Scientist: The target is the fertility inhibition FinO-like protein from Acaryochloris, possibly a single domain of it: MATAANIQITCKISEIPKSKIVNGLVEFYLTENNQAVIVRVKPKQFKKLTDHQFEYWAASIVGKLGPVNARGFELLNPGIQVYPRKPKAGEAPNPSSNQTNPPSTGKKNLTEGVHFG

The starting nanobody, numbered sequentially rather than by an antibody scheme, is: DVQLVESGGGLVQAGGSLRVSCAASGRTDDIYFMGWFRQAPGKEREFVAAILVVIDATYYADSVKGRFTISRDSAKNTVYLQMNSLKPEDTAVYYCAAVTRQYGNRYRRADKYEYWGQGTQVTVSS

Co-folded model of the target and the binder:
């Protein structure tokens, strides 16, 4: 006999997840230690991940424990909140490295006018 | 690999309108952002507009907000930049860019885009 509880799950991310539209919702999967969480949010919620101007950021995705499936469980009624964070070791960009021509597939872009150095 | 080809640049009088296009081909299913940047002579390449492909959310530099509109035709894998109320200071080479990596909110930074077109010249005369 199990005790009834009110379970809330918080997932934290710092990258925009690969996602697709399914039945009008943005669907993506979060994983940790071979556990998967299925998240389905309205486009307005997903847009929060891109509407901010923070250089280094994280987001909390909070919801209720949902049905288990073959991949893990669904997060019910998910909400997204974005907040700033400090950069981790090795994340801060090196300013001198970002003035070269962008990588190209099949063609060199000769119109980048800023030299390195 | 993704290939980007811009078209539609040209000469236009101040106050006029012009539409530039960017056709994407290759492995386009993985594109997260497409955007437009521009570079005037003697200046740094600057952000103009971007679109988040999964939901078509759009973002603009303050200098073009209200005058320029980015849009996408998913059936043609083509992104457009409609430029209205053009000013001489809009004169630049306009570059289309795309990124496929799943990382931070950096659509305004040119160094975060993996793929670039050759650019199309837009010249606004007074």
């Amino acid at each position: 006999m199990a005790t009834a509880a009110n379970i809330q799950i918080t997932c934290k991310i710092s990258e925009i997840p690969k996602s697709k539209i399914v039945n009008g919702l943005v669907e993506f999967y979060l994983t940790e230690n071979n556990q998967a969480v299925i998240v389905r949010v309205k486009p307005k919620q997903f847009k929060k991940l891109t509407d901010h101007q923070f250089e280094y950021w994280a987001a909390s995705i909070v919801g209720k424990l949902g049905p288990v499936n073959a991949r893990g469980f669904e997060l019910l009624n998910p909400g997204i909140q974005v907040y700033p964070r400090k950069p981790k070791a090795g994340e801060a960009p090196n300013p001198s490295s970002n003035q070269t021509n962008p990588p190209s597939t099949g063609k060199k872009n000769l119109t980048e006018g800023v030299h390195f150095g | 690999d993704v290939q980007l080809v811009e078209s539609g640049g040209g000469l236009v009088q101040a106050g006029g309108s012009l539409r530039v296009s960017c056709a994407a081909s290759g492995r386009t299913d993985d594109i997260y952002f497409m955007g437009w940047f521009r570079q005037a002579p003697g200046k740094e390449r600057e952000f103009v507009a971007a679109i988040l492909v999964v939901i078509d959310a759009t973002y603009y530099a303050d200098s073009v907000k209200g005058r320029f509109t980015i849009s996408r035709d998913s059936a043609k894998n083509t992104v457009y930049l409609q430029m209205n109320s053009l000013k001489p200071e809009d004169t630049a080479v306009y570059y289309c860019a795309a990124v496929t990596r799943q990382y931070g909110n950096r659509y305004r930074r040119a160094d975060k885009y993996e793929y670039w077109g050759q650019g199309t010249q837009v010249t606004v005369s007074s």

Colleague: However plausible they seem, the structures and binding effects here are all computed, not measured.

Scientist: What happens if we change the binder's tyrosine 32 to tryptophan, in CDR1?

Colleague: That is predicted to destabilize the complex. Tyr32 rests against the target's Pro17 and Lys18 and hydrogen-bonds to the Lys18 backbone. Tryptophan lies against target Ile16 and Phe46 instead, and the nanobody moves. Its Asp30 loses a salt bridge to Lys18, while its Phe33 and Leu52 come away from Thr50 and Phe46, respectively. The larger ring seems to fit only at its neighbors' expense. The starting design remains our reference, the best so far.

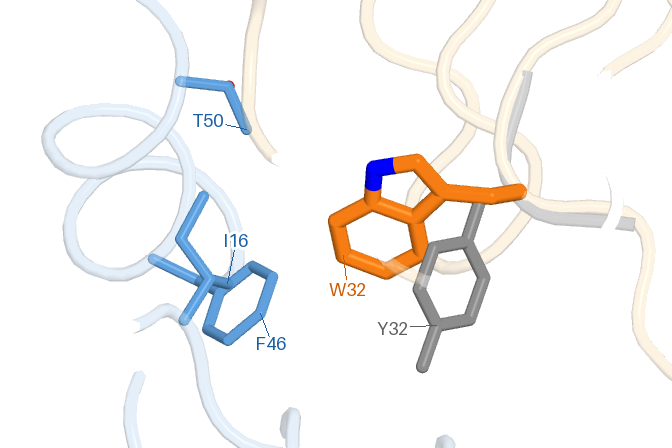
Tyrosine 32 (gray) to tryptophan (orange), with target Ile16, Phe46 and Thr50 (blue) and the old binder laid onto the new pose. In every panel, a dashed line is a polar contact in that particular model; the description keeps to bonds found in a majority of the models.

Scientist: What about alanine 57 to glutamine, in CDR2?

Colleague: This mutant is expected to reduce affinity sharply. Ala57 sits against the target's Lys47, and with glutamine there is no reliable model of the complex. There may be room for only a small side chain, though I have no new contacts to confirm that. Alanine stays.

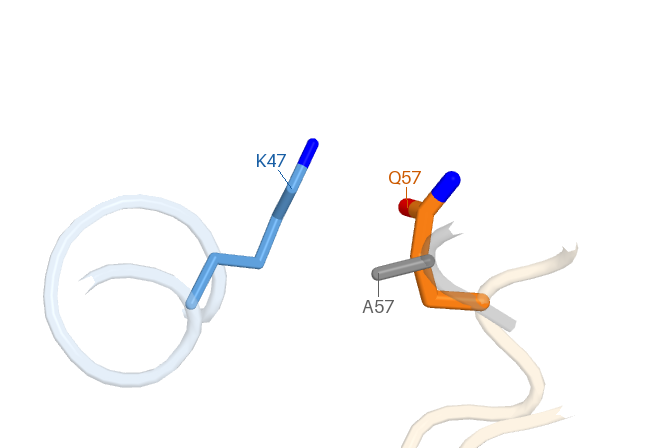
Alanine 57 to glutamine, shown with target Lys47.

Scientist: And leucine 52 to methionine, in the same loop?

Colleague: The prediction is a less stable complex, so we keep leucine. Both side chains touch the target's Phe46 and Thr50, although the binder settles differently. The contacts alone don't explain the loss.

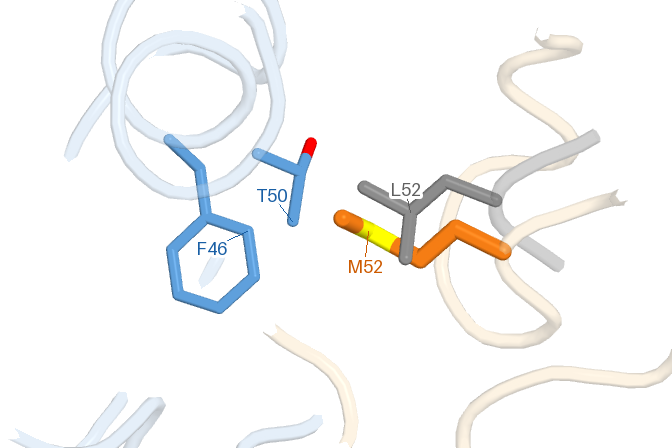
Leucine 52 to methionine, with target Phe46 and Thr50.

Scientist: In CDR3, how does tyrosine 107 to histidine fare?

Colleague: It is expected to reduce affinity and isn't kept. Tyr107 hydrogen-bonds to the target's Gln53, whereas histidine, in an altered pose, only grazes Thr50. The smaller polar ring apparently gives up an interaction and offers little in return.

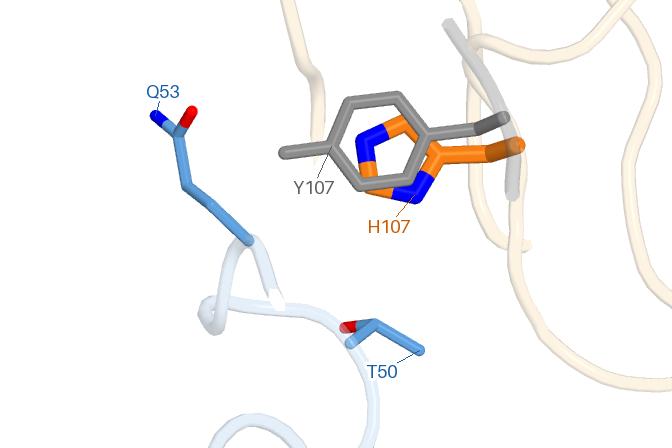
Tyrosine 107 to histidine, with target Thr50 and Gln53.

Scientist: Suppose we change glutamine 102 to aspartate, also in CDR3.

Colleague: That edit is predicted to destabilize the complex. Gln102 leans on the target's Lys18. With aspartate the binder repositions, and the new residue touches Glu15 and Ile16 and hydrogen-bonds to the Ile16 backbone. This puts its negative charge near that of Glu15, and the repulsion probably outweighs the new bond. The reference is unchanged.

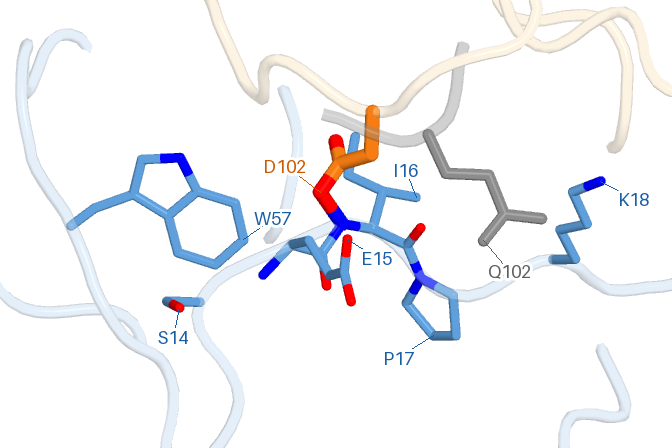
Glutamine 102 to aspartate, with target residues including Glu15, Ile16 and Lys18.

Scientist: Further along that loop, what does arginine 109 to tyrosine do?

Colleague: Affinity is expected to fall, so arginine stays. Arg109 forms a salt bridge with the target's Glu55. In the mutant's shifted pose, tyrosine lies against target Pro95 and hydrogen-bonds to its backbone. Those neutral contacts seem a poor exchange for a charge pair.

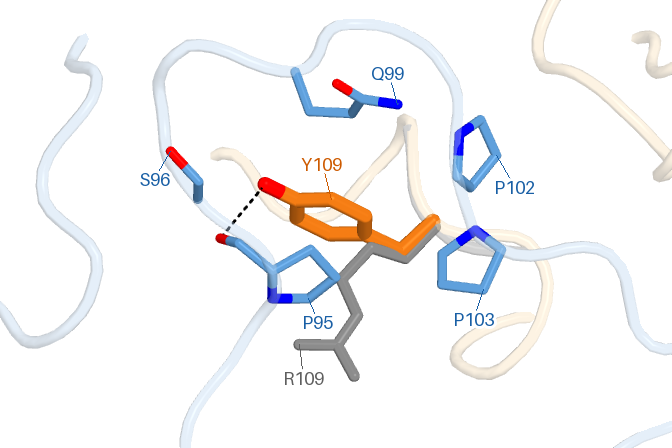
Arginine 109 to tyrosine, with target Pro95, Ser96 and Gln99 and the old binder overlaid on the new pose.

Scientist: And the nearby edit, arginine 106 to asparagine?

Colleague: It is predicted to destabilize the complex, and we drop it. Arg106 hydrogen-bonds to the backbone of target Glu55, but the shorter asparagine finds no lasting partner. The binder moves, and its Arg109 also loses the salt bridge to Glu55. That suggests the long side chain at 106 helps hold this stretch of CDR3 in place.

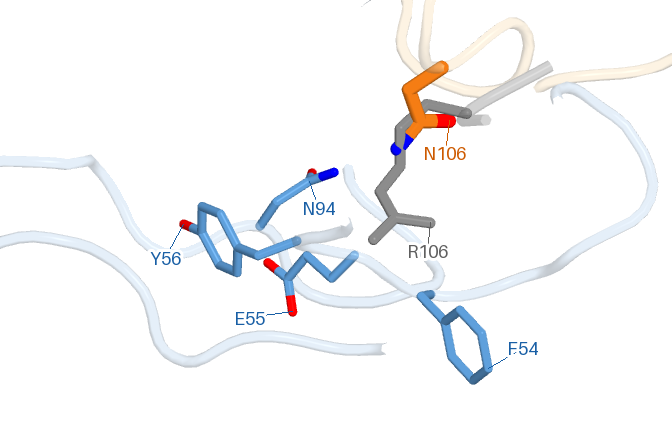
Arginine 106 to asparagine, with target Phe54, Glu55, Tyr56 and Asn94.

Scientist: What comes of changing tyrosine 107 to phenylalanine?

Colleague: This is expected to enhance affinity, and the mutant becomes the reference. Removing the hydroxyl costs the hydrogen bond to target Gln53, but the pose adjusts and the ring settles against Thr50. The binder's Asn105 also gains contact with target Trp57. Histidine loses the same bond and fares worse, so I infer that a well-seated nonpolar ring matters more here than the bond does.

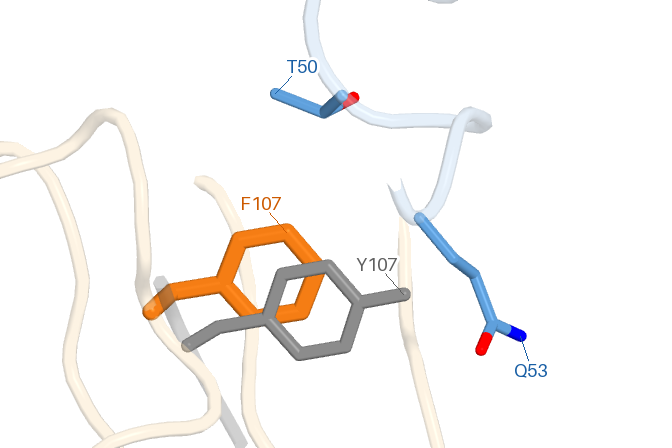
Tyrosine 107 to phenylalanine, with target Thr50 and Gln53.

Scientist: On that reference, what about tyrosine 59 to glutamate, in CDR2?

Colleague: It is predicted to destabilize the complex severely, so it is discarded. Tyr59 touches and hydrogen-bonds to both Thr50 and Asp51 of the target. With glutamate, the binder can't be placed with any confidence. Repulsion from the negative Asp51 is a reasonable guess, but no more than that.

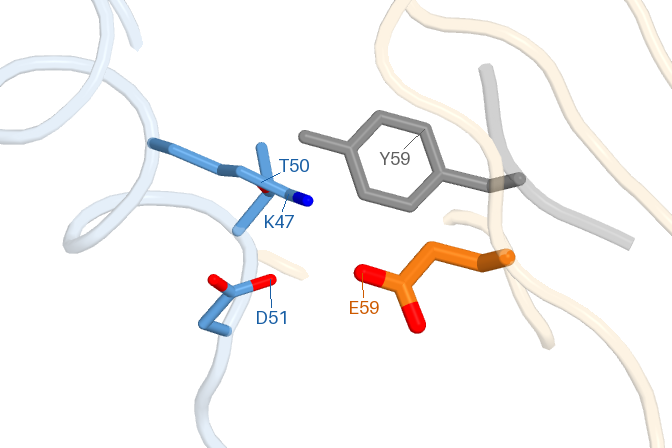
Tyrosine 59 to glutamate, with target Lys47, Thr50 and Asp51.

Scientist: How about aspartate 111 to glutamine, in CDR3?

Colleague: Predicted affinity is essentially unchanged. Neither residue keeps in contact with the target, which may be why. The pose does shift, and the binder's Tyr32 picks up a hydrogen bond to the backbone of target Lys18, but with no net benefit. We don't carry this edit forward.

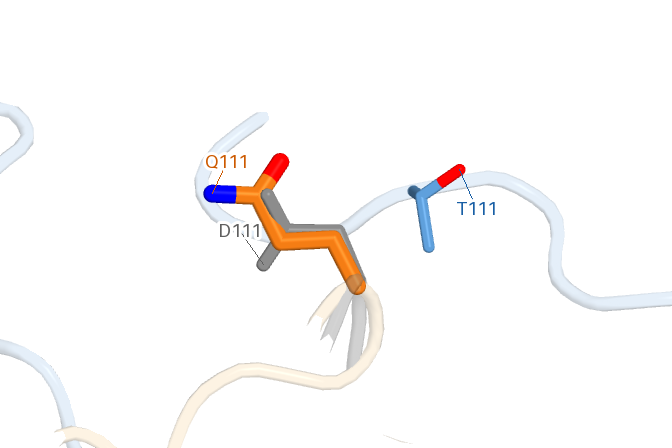
Aspartate 111 to glutamine, with the target's Thr111 and the old binder superimposed on the new pose.

Scientist: Back in CDR2, what does leucine 52 to phenylalanine give?

Colleague: It is expected to reduce affinity. The ring keeps leucine's contacts with target Phe46 and Thr50 and adds Ile16, while binder Tyr32 gains a bond to the Lys18 backbone. As the nanobody shifts, however, its Val54 loses contact with Lys20 and Phe46, and its Tyr59 no longer lies against Asp51. Since flexible methionine also does worse, leucine's compact, branched shape may be what suits this spot. It stays.

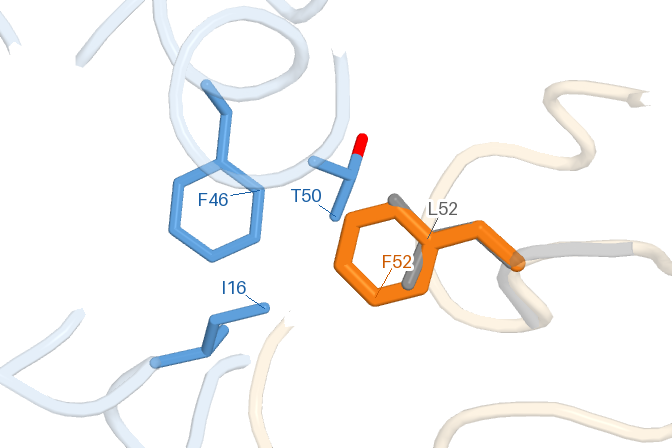
Leucine 52 to phenylalanine, with target Ile16, Phe46 and Thr50 and the old binder laid onto the new pose.

Scientist: What if we change tyrosine 59 to histidine?

Colleague: The complex is predicted to be about as stable as before, so the reference stands. In a shifted pose, histidine still touches and hydrogen-bonds to target Thr50 but lets go of Asp51. Tyrosine's interactions with Asp51 therefore look dispensable.

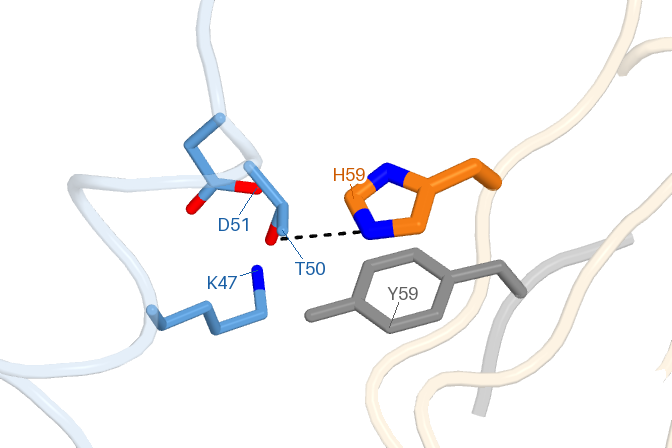
Tyrosine 59 to histidine, with target Lys47, Thr50 and Asp51.

Scientist: And tyrosine 59 to leucine?

Colleague: That is predicted to stabilize the complex, giving a new reference with both Leu59 and Phe107. Leucine gives up the hydrogen bonds to target Thr50 and Asp51 and only brushes Thr50. The gains appear elsewhere as the binder resettles: its Ile55 meets Phe46, its Asn105 hydrogen-bonds to the Trp57 backbone, and its Arg106 hydrogen-bonds to Tyr56. A smaller, nonpolar residue here may let the rest of the interface seat better.

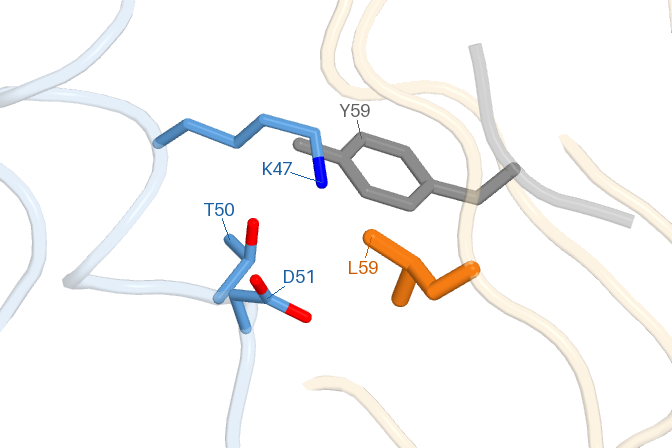
Tyrosine 59 to leucine, with target Lys47, Thr50 and Asp51.

Scientist: In CDR1, how does tyrosine 32 to leucine compare?

Colleague: It is expected to enhance affinity, so Leu32 joins the reference. Going into this edit, Tyr32 touches the target's Ile16, Pro17 and Lys18 and hydrogen-bonds to the backbones of the first two. Leucine keeps only the Ile16 contact, and the pose holds. Fewer contacts don't readily explain a gain. Given the result with tryptophan, a modest aliphatic group may simply fit beside Ile16 better than a bulky ring.

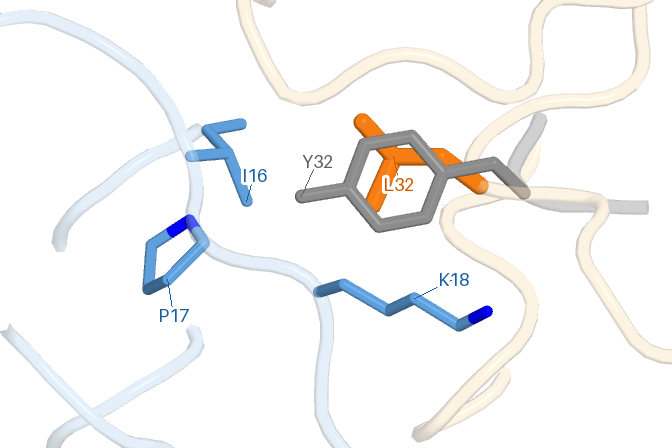
Tyrosine 32 to leucine, with target Ile16, Pro17 and Lys18.

Scientist: What about glycine 104 to phenylalanine, in CDR3?

Colleague: Little change in affinity is expected, and glycine stays. Gly104 makes only glancing contact with target Glu15, while Phe104 forms a main-chain hydrogen bond with the Ile16 backbone. The binder moves, bringing its Leu52 against Thr50, its Arg108 against Gln53 and its Arg109 into a salt bridge with Glu55, but taking its Leu59 off Thr50. The contacts don't reveal why these additions bring no advantage.

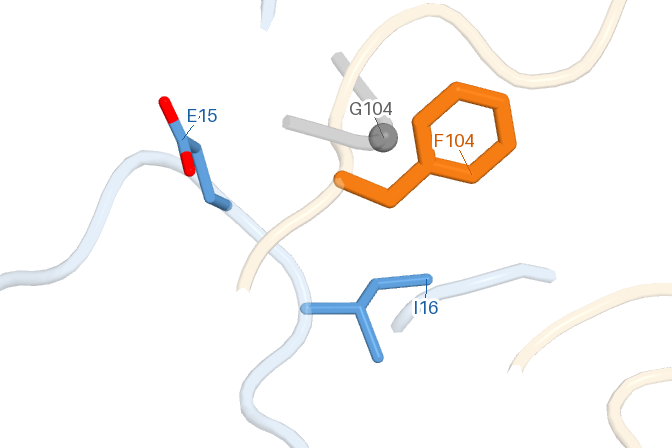
Glycine 104 to phenylalanine, with target Glu15 and Ile16.

Scientist: Which design is the best overall?

Colleague: The one combining tyrosine 32 to leucine, tyrosine 59 to leucine and tyrosine 107 to phenylalanine. It is predicted to form a far more stable complex than the starting design, and its interface is modelled with confidence. Its sequence is: DVQLVESGGGLVQAGGSLRVSCAASGRTDDILFMGWFRQAPGKEREFVAAILVVIDATLYADSVKGRFTISRDSAKNTVYLQMNSLKPEDTAVYYCAAVTRQYGNRFRRADKYEYWGQGTQVTVSS

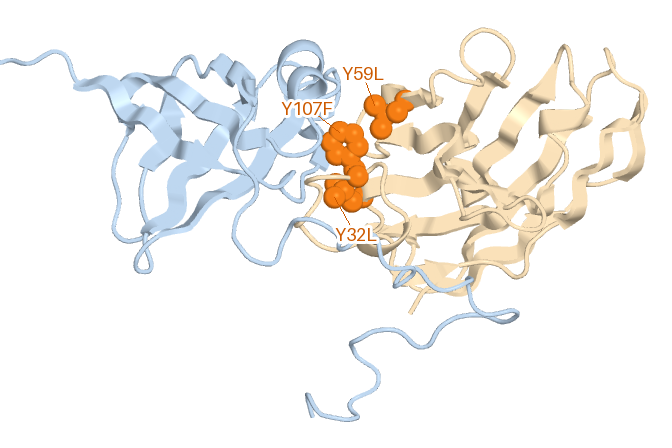
The whole final complex, with the target pale blue, the binder pale orange and the side chains that differ from the start as orange spheres.

Scientist: So what does this target want from a binder?

Colleague: The predictions favor well-fitted nonpolar side chains against the target's Ile16, Phe46 and Thr50. In CDR1, Leu32 meets Ile16, and Phe33 spans Ile16 and Thr50. In CDR2, Leu52, Val54 and Ile55 gather around Phe46, the small Ala57 sits against Lys47, and Leu59 touches Thr50. From CDR3, Phe107 lies among Ile16, Thr50, His52 and Trp57.

Around that core, the models place complementary polar groups. The binder's Asp30 pairs with Lys18, its neutral Gln102 rests on Pro17 and Lys18, its Asn105 bonds to the backbones of Ser14 and Trp57, and its Arg106 engages Glu55 and Tyr56. Arginine is also preferred to tyrosine at 109 in the starting design, though its salt bridge is absent from the final model. Binder positions 30, 33, 54, 55 and 105 go unedited, so their roles rest on modelled contacts alone.

The predictions argue against acidic residues at binder positions 59 and 102, near the target's Asp51 and Glu15. They also disfavor tryptophan at 32, methionine or phenylalanine at 52, glutamine at 57, asparagine at 106 and histidine at 107. At 32, 59 and 107, they favor a nonpolar side chain of suitable size, even at the cost of a tyrosine's hydrogen bonds.